The target was a branched-chain amino acid ABC transporter ATP-binding protein from Actinomycetota.

Target sequence: MITVSGLSSGYGAVPVVRSVDLAVRTGEVFAVVGGNGAGKTTLLSTISGLLRPTSGSVRFAGTDITGWSPERIVAHGLVHIPEGRRLFTGLTVAEHLRLGLWNVPNRRRVERERTERVVDLFPVLGERMDAYAEVLSGGEQQMLAIGQALMREPRALLLDEPSIGLAPVIVKRVFAVVDRLREQGLTVILVEQRVGQALALADRGLVMRHGGVEASGDAAGLAADPALRVAYLGAAASGGQRNEERHER

Starting minibinder: MSDDDDDDEEKIKFIKEQIELFEEIVEMLERAMKRRLKEHPEKAEEIIEEYRKSMLEVMQEHLDFLKENLN

Structure prediction before any mutation:
């Protein structure tokens, strides 16, 4: 579905993404993980056409989309949901779903049917249809952002840190939404700092470091890698049984 | 009718529908700003700034759409 070959990009003379290779299969969840500043957001922005690559290529569904405008890429079914959700606080849920029909042929004809499908996936949006986005919880706002994107009937979604700033129970609900999208055959690239949870959800993934690929492959294999466990899973959450032993001595 | 003529008609229809949606979005944002100013006059500066930012984003997206589709 998505193939990235030797892709590089950055801002002005400052390189950020450095010769990244990845391949995402149709209908899989592919995780891109790594520390803050590893280049994850820049990678998604380059794939989605928000940022022009300095070298390399991007293919989507067999088509070379390298250097295409974001509008052209979205029209081919690759939709990017950036960090921060980009909701209009003064507009209702219903109005946001209608905005999702931007760049959609025959939008008036398909609006009702697609709205019903989104509400079937996310009943809370149906319950909140007339609510303004500003009164929604962070988790409900995230569901609205995804629902808005689904109005386009995308072939693939790029999700940039959809769990950022959310309480742990809400993070679980957001990840359950991503899992439901996969079960329905949607292809997803998921960028997250929550390495363990992202890899537990994903089929395959890669670890980014300093703009390049540190490791890649099967998500279970990445999650089991001792070096990744120490680097990304251990430090802040390692207050387990061994702390008792240290305190006694 | 040739296939080329049918394609041109569908492209024109698509562009017209997008222009109509842009006009609807502009109206939605303006109504939202006016409503919020009435309901929350104490937040006027915040509401106007959010409206200005939102309108600039929508205008930029519309210009990008036209650039891609009116060549």

All structures and binding outcomes here were computed predictions, and none was tested by experiment.

The first trial combined Lys13Thr, Glu17Pro and Phe22Lys in the binder's first helix, and the modelled interaction became far weaker. Lys13 had hydrogen-bonded to target Asn106, Glu17 to the backbone of Asn106 and Arg107, and Phe22 had rested against target Trp102. The variant could not be placed reliably. A proline within a helix and a charge in place of an aromatic ring were both plausible culprits, but their effects could not be separated.

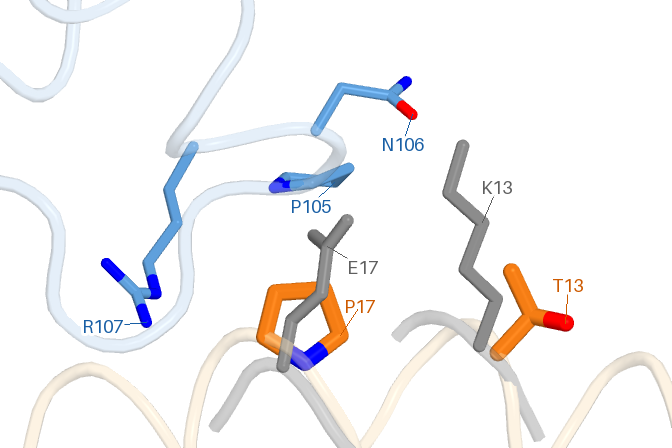
Glu17Pro and Lys13Thr, laid onto the earlier pose near target Pro105, Asn106 and Arg107, with old side chains gray, new ones orange and target residues blue. These views use one predicted model apiece and draw its polar contacts as dashes; the text counts only contacts that most of the models share.

Trial 2 made Lys13Asp alone and gave a large predicted loss. Again no dependable binding mode emerged. The short, acidic aspartate may have failed to reach target Asn106, or sat poorly on an already acidic binder.

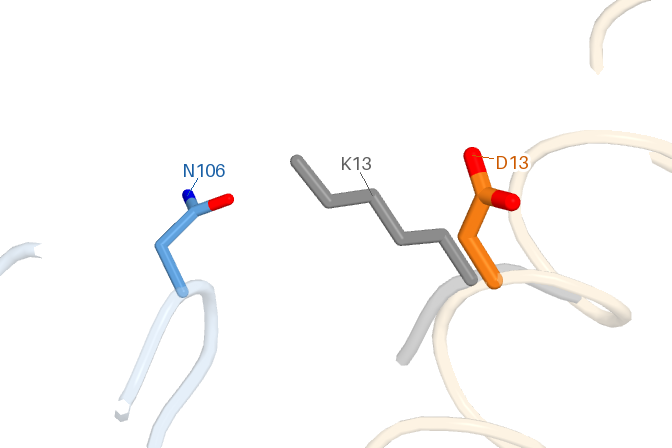
Lys13Asp, laid onto the earlier pose beside target Asn106.

In trial 3, Glu57Ile in the second helix brought a predicted gain, and the variant became the incumbent. The glutamate had only grazed target Phe88, the isoleucine made no consistent contact, and binder Glu68 lost its contact with target Arg72. The contacts did not explain the gain.

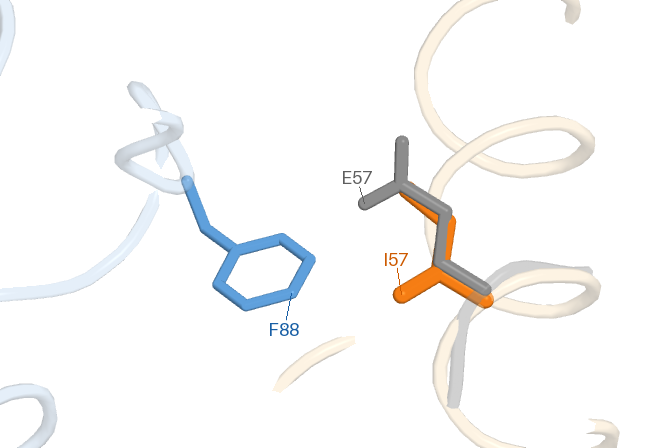
Glu57Ile with target Phe88.

Arg35Met, in trial 4, made the modelled interaction much weaker. From the first helix, the arginine had hydrogen-bonded to the backbone of target Gly90, lain against and hydrogen-bonded to Tyr132, and formed a salt bridge with Glu134. Methionine could not supply that charge or donate those bonds, which probably explained why the binder's placement became uncertain.

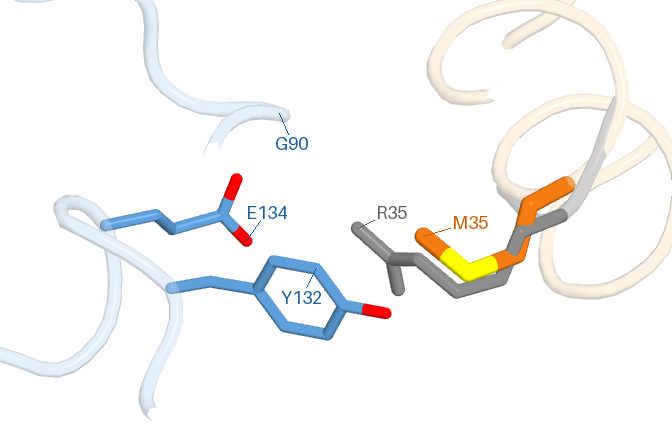
Arg35Met with target Gly90, Tyr132 and Glu134.

Trial 5 joined Phe14Tyr, Glu24Gln and Phe65Trp, for a large predicted loss. Tyr14 still lay along target Asn103, Val104 and Pro105 and added a hydrogen bond to the Asn103 backbone, while Trp65 still touched Asn103. Glu24, however, had formed salt bridges with target Arg98, Arg107 and Arg108, a cluster the glutamine hardly engaged. Losing that charge seemed the likeliest cause, though it was not isolated and the contacts of binder Glu17 and Gln18 also shifted.

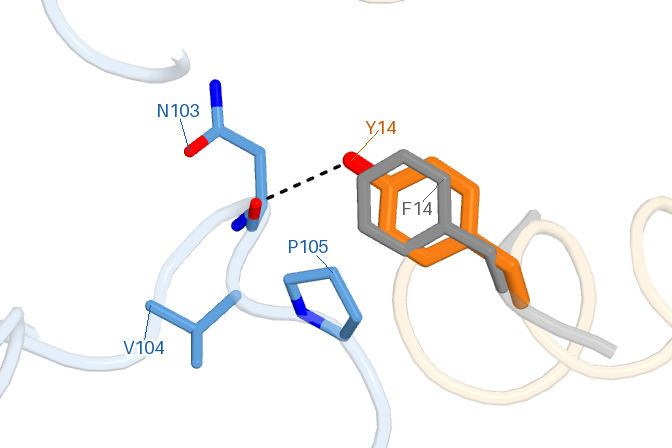
Phe14Tyr with target Asn103, Val104 and Pro105.

With His62Leu in trial 6, the modelled interaction grew stronger, and the replacement was kept. Both side chains met target Trp102 from the second helix, but the nonpolar leucine presumably suited the indole ring better. Binder Phe65 now reached Trp102 as Ile25 left it, and binder Gln18 and Glu68 settled against target Asn103 and Arg72, respectively.

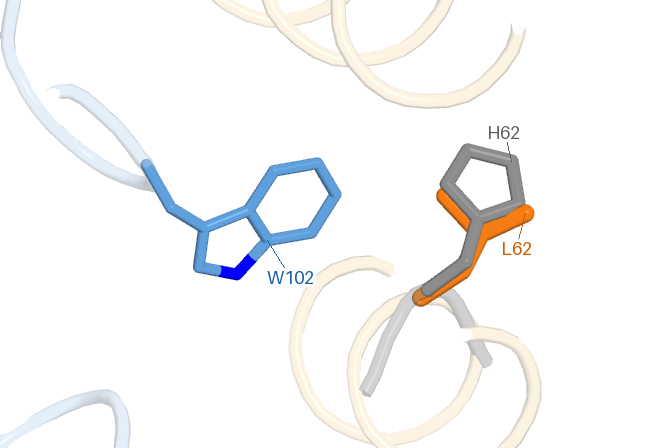
His62Leu with target Trp102.

Trial 7, Arg35Tyr, produced a large predicted loss. The new ring still leaned on target Tyr132, but the hydrogen bonds to Gly90 and Tyr132 and the salt bridge to Glu134 were gone. Packing alone apparently could not stand in for the arginine's polar network.

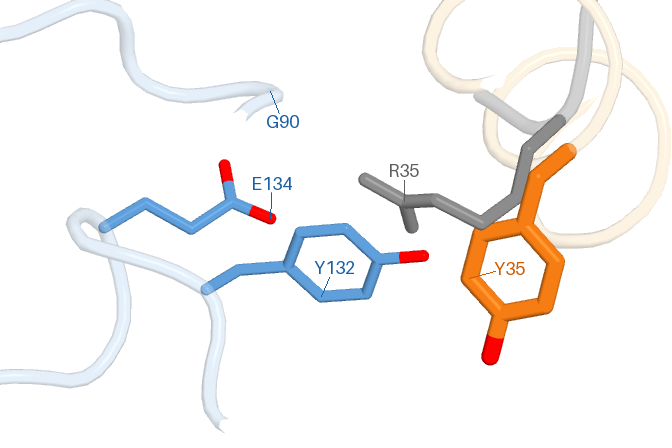
Arg35Tyr with target Gly90, Tyr132 and Glu134.

Arg35Lys, Glu61Ser and Leu62Trp came together in trial 8, and the modelled interaction weakened sharply. Lysine preserved the charge and the hydrogen bond to target Tyr132, but missed Gly90 and Glu134. Ser61 and Trp62 both touched target Trp102, as binder Ile25 did once more. A lone amine may have been unable to bridge the partners of a guanidinium group, although the bulk of Trp62 or the serine could also have contributed.

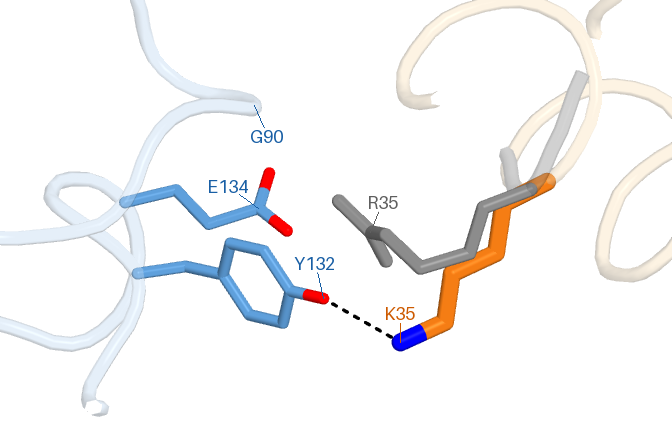
Arg35Lys with target Gly90, Tyr132 and Glu134.

Trial 9 introduced Glu24Tyr, with a predicted loss. The salt bridges from the first helix to target Arg98, Arg107 and Arg108 gave way to a ring lying against Arg98 alone. This single replacement supported the inference that the basic patch preferred an acidic partner.

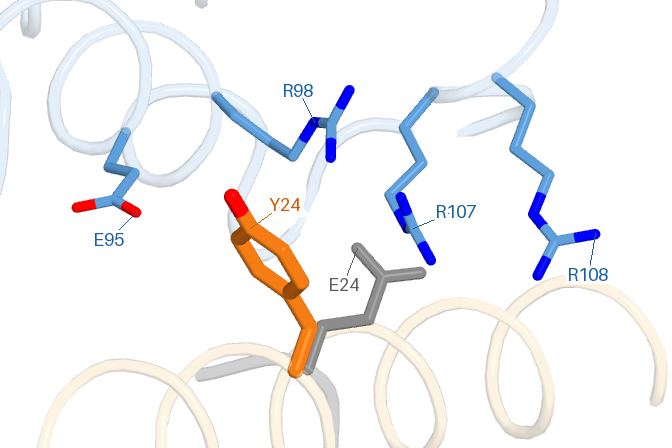
Glu24Tyr with target Glu95, Arg98, Arg107 and Arg108.

In trial 10, Leu21Trp left the modelled interaction far weaker. Leucine had nestled among target Arg98, Trp102 and Arg107, and tryptophan touched these and Leu101 too. Farther along the first helix, however, binder Ala32 left target Gly90, and binder Arg35 traded target Glu134 for Glu95. Binder Glu50 also drew near the like-charged Glu134. The larger ring seemed to have shifted the binder out of its earlier fit.

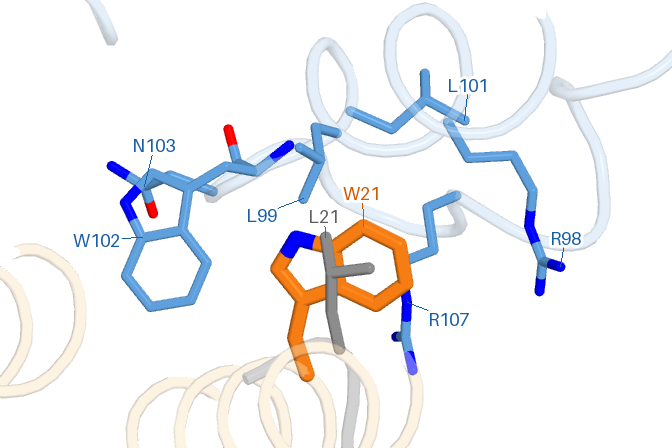
Leu21Trp with target Arg98, Leu99, Leu101, Trp102, Asn103 and Arg107.

Glu61Met, in trial 11, gave a predicted gain and passed into the incumbent. The glutamate on the second helix had only brushed target Glu71 and Trp102, whereas methionine lay against Trp102. It probably helped by covering more of the indole, and perhaps by removing a negative charge near Glu71.

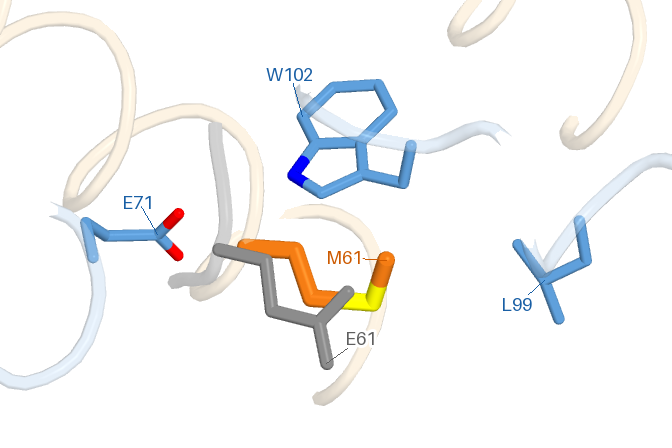
Glu61Met with target Glu71, Leu99 and Trp102.

Trial 12 made Leu29Tyr in the first helix, and the modelled interaction weakened. Tyrosine kept the leucine's contacts with target Phe88 and Leu91, but binder Val58 lost touch with Phe88. The larger, more polar side chain may have crowded this hydrophobic patch, which the two helices shared.

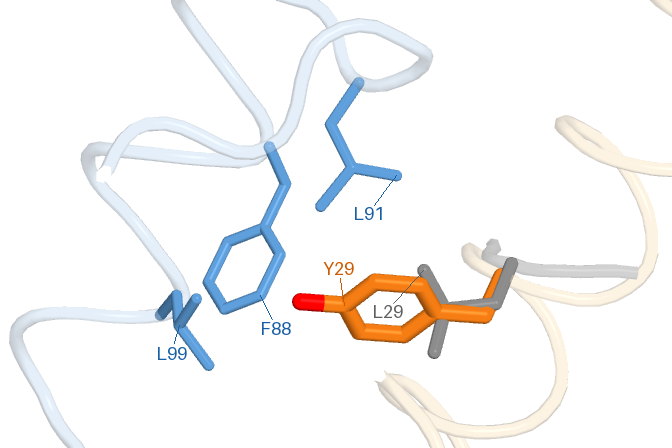
Leu29Tyr with target Phe88, Leu91 and Leu99.

After Glu17Asp in trial 13, the modelled interaction was about the same, so the incumbent stayed. The residue's backbone still hydrogen-bonded to target Arg107. The shorter side chain gave up the bond to the Asn106 backbone but formed salt bridges with Arg107 and Arg108, an apparently even trade.

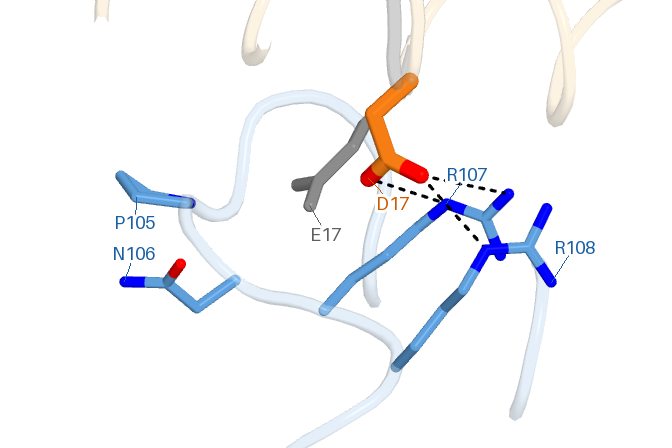
Glu17Asp with target Pro105, Asn106, Arg107 and Arg108.

Trial 14, Ser2Asp, made no appreciable predicted difference and was not carried forward. The position lay in the binder's N-terminal loop, where neither residue had a lasting contact with the target.

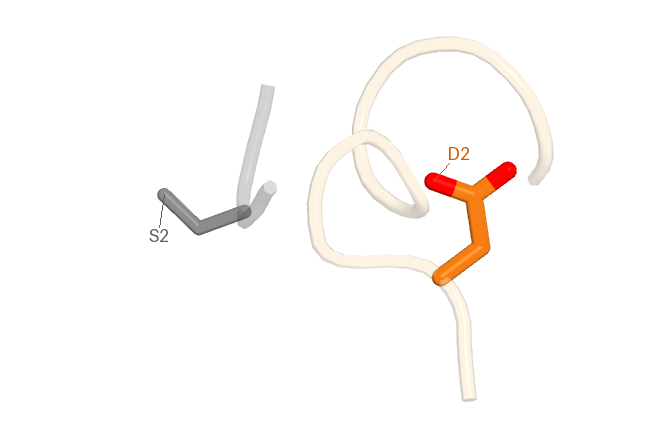
Ser2Asp, with the old binder laid onto the new pose and no target residue close enough to draw.

In trial 15, Gln18Tyr caused a large predicted loss. The glutamine, on the first helix, had touched target Asn103 and hydrogen-bonded to its backbone. Tyrosine lay against Trp102 and Asn103 and bonded to Trp102 instead, while binder Phe65 and Val58 parted from target Trp102 and Phe88, respectively. The ring seemed to cost both the backbone bond and some of the second helix's fit.

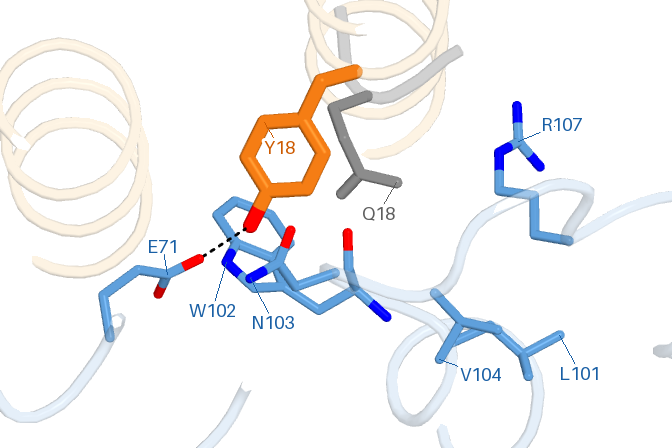
Gln18Tyr with target Glu71, Leu101, Trp102, Asn103, Val104 and Arg107.

Asn69Met, in trial 16, left the prediction essentially unchanged and was not kept. Near the end of the second helix, the asparagine had scarcely reached target Asn103, and methionine found no regular partner. Binder Gln18 and Phe65 lost their packing with target Asn103 and Trp102, respectively, at no evident cost.

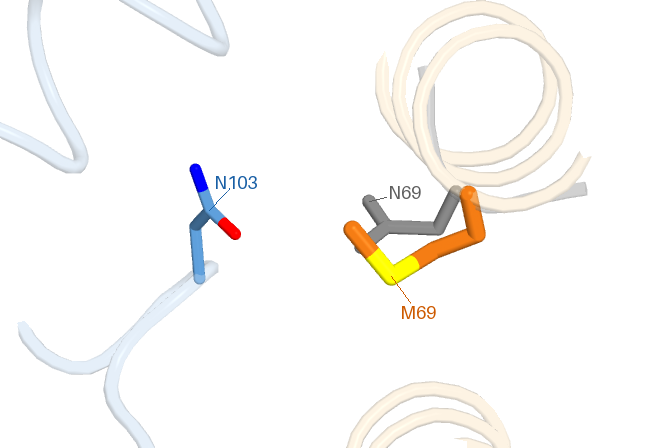
Asn69Met with target Asn103.

Trial 17 tested Phe22Leu, and the modelled interaction got weaker. Leucine still touched target Trp102, but binder Val58 again came away from target Phe88. The aromatic ring may have matched the indole better, or helped hold the two helices in position.

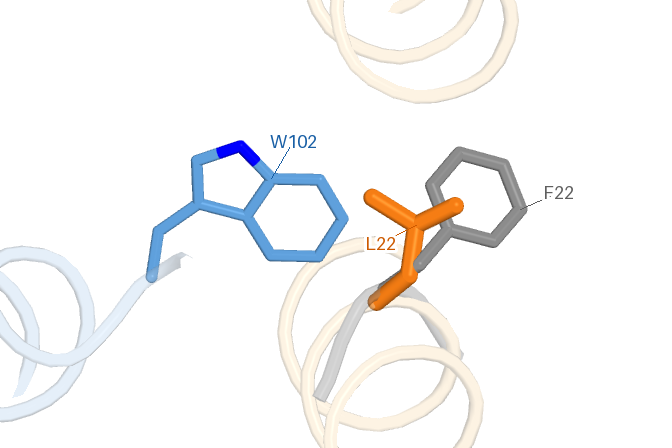
Phe22Leu with target Trp102.

Trial 18 combined Asp6Met, Gln18Asn and Ser54Asp for a predicted gain, making a new incumbent. Asn18 retained the hydrogen bond to the target Asn103 backbone and moved its packing to Trp102. Asp54, on the second helix, touched target Phe88 as serine had, and loop position 6 had no consistent contact before or after. Binder Glu17 lost its bond to the target Asn106 backbone. Of the replaced positions, only 18 changed partners, but no replacement could be credited alone.

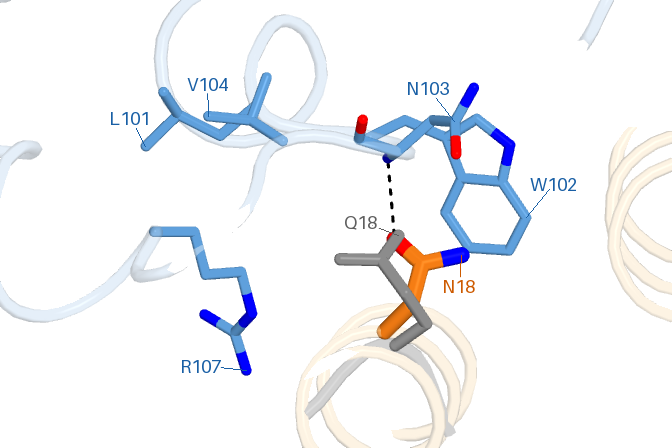
Gln18Asn with target Leu101, Trp102, Asn103, Val104 and Arg107.

That incumbent was the best design overall, carrying Asp6Met, Gln18Asn, Ser54Asp, Glu57Ile, Glu61Met and His62Leu. Its interface was confidently predicted, and its modelled interaction was far stronger than that of the starting design.

Final sequence: MSDDDMDDEEKIKFIKENIELFEEIVEMLERAMKRRLKEHPEKAEEIIEEYRKDMLIVMQMLLDFLKENLN

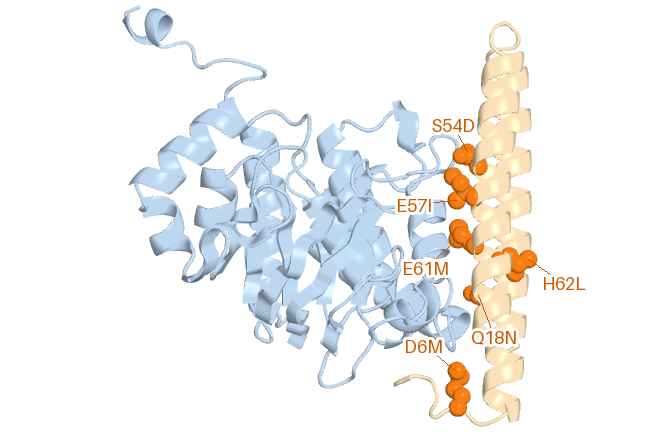
The whole final complex, with the target pale blue, the binder pale orange and side chains that differ from the start as orange spheres.

Taken together, the predictions favored a binder that surrounded target Trp102 with nonpolar side chains: leucine at binder positions 21 and 62, methionine at 61 and phenylalanine at 22 and 65. Beside them, they favored an amide at 18 that could bond to the target Asn103 backbone. A second hydrophobic patch, target Phe88 and Leu91, was met by binder Met28, Leu29, Ile57 and Val58.

Around this core, the predictions favored glutamate at binder position 24, facing target Arg98, Arg107 and Arg108, and accepted either acid at 17. They also favored keeping binder Lys13 beside target Asn106, and binder Arg35 among target Gly90, Tyr132 and Glu134, since every variant that replaced either fared much worse. They argued against neutralizing position 24 and against large aromatic rings at 18, 21 and 29, even where those rings kept or added local contacts.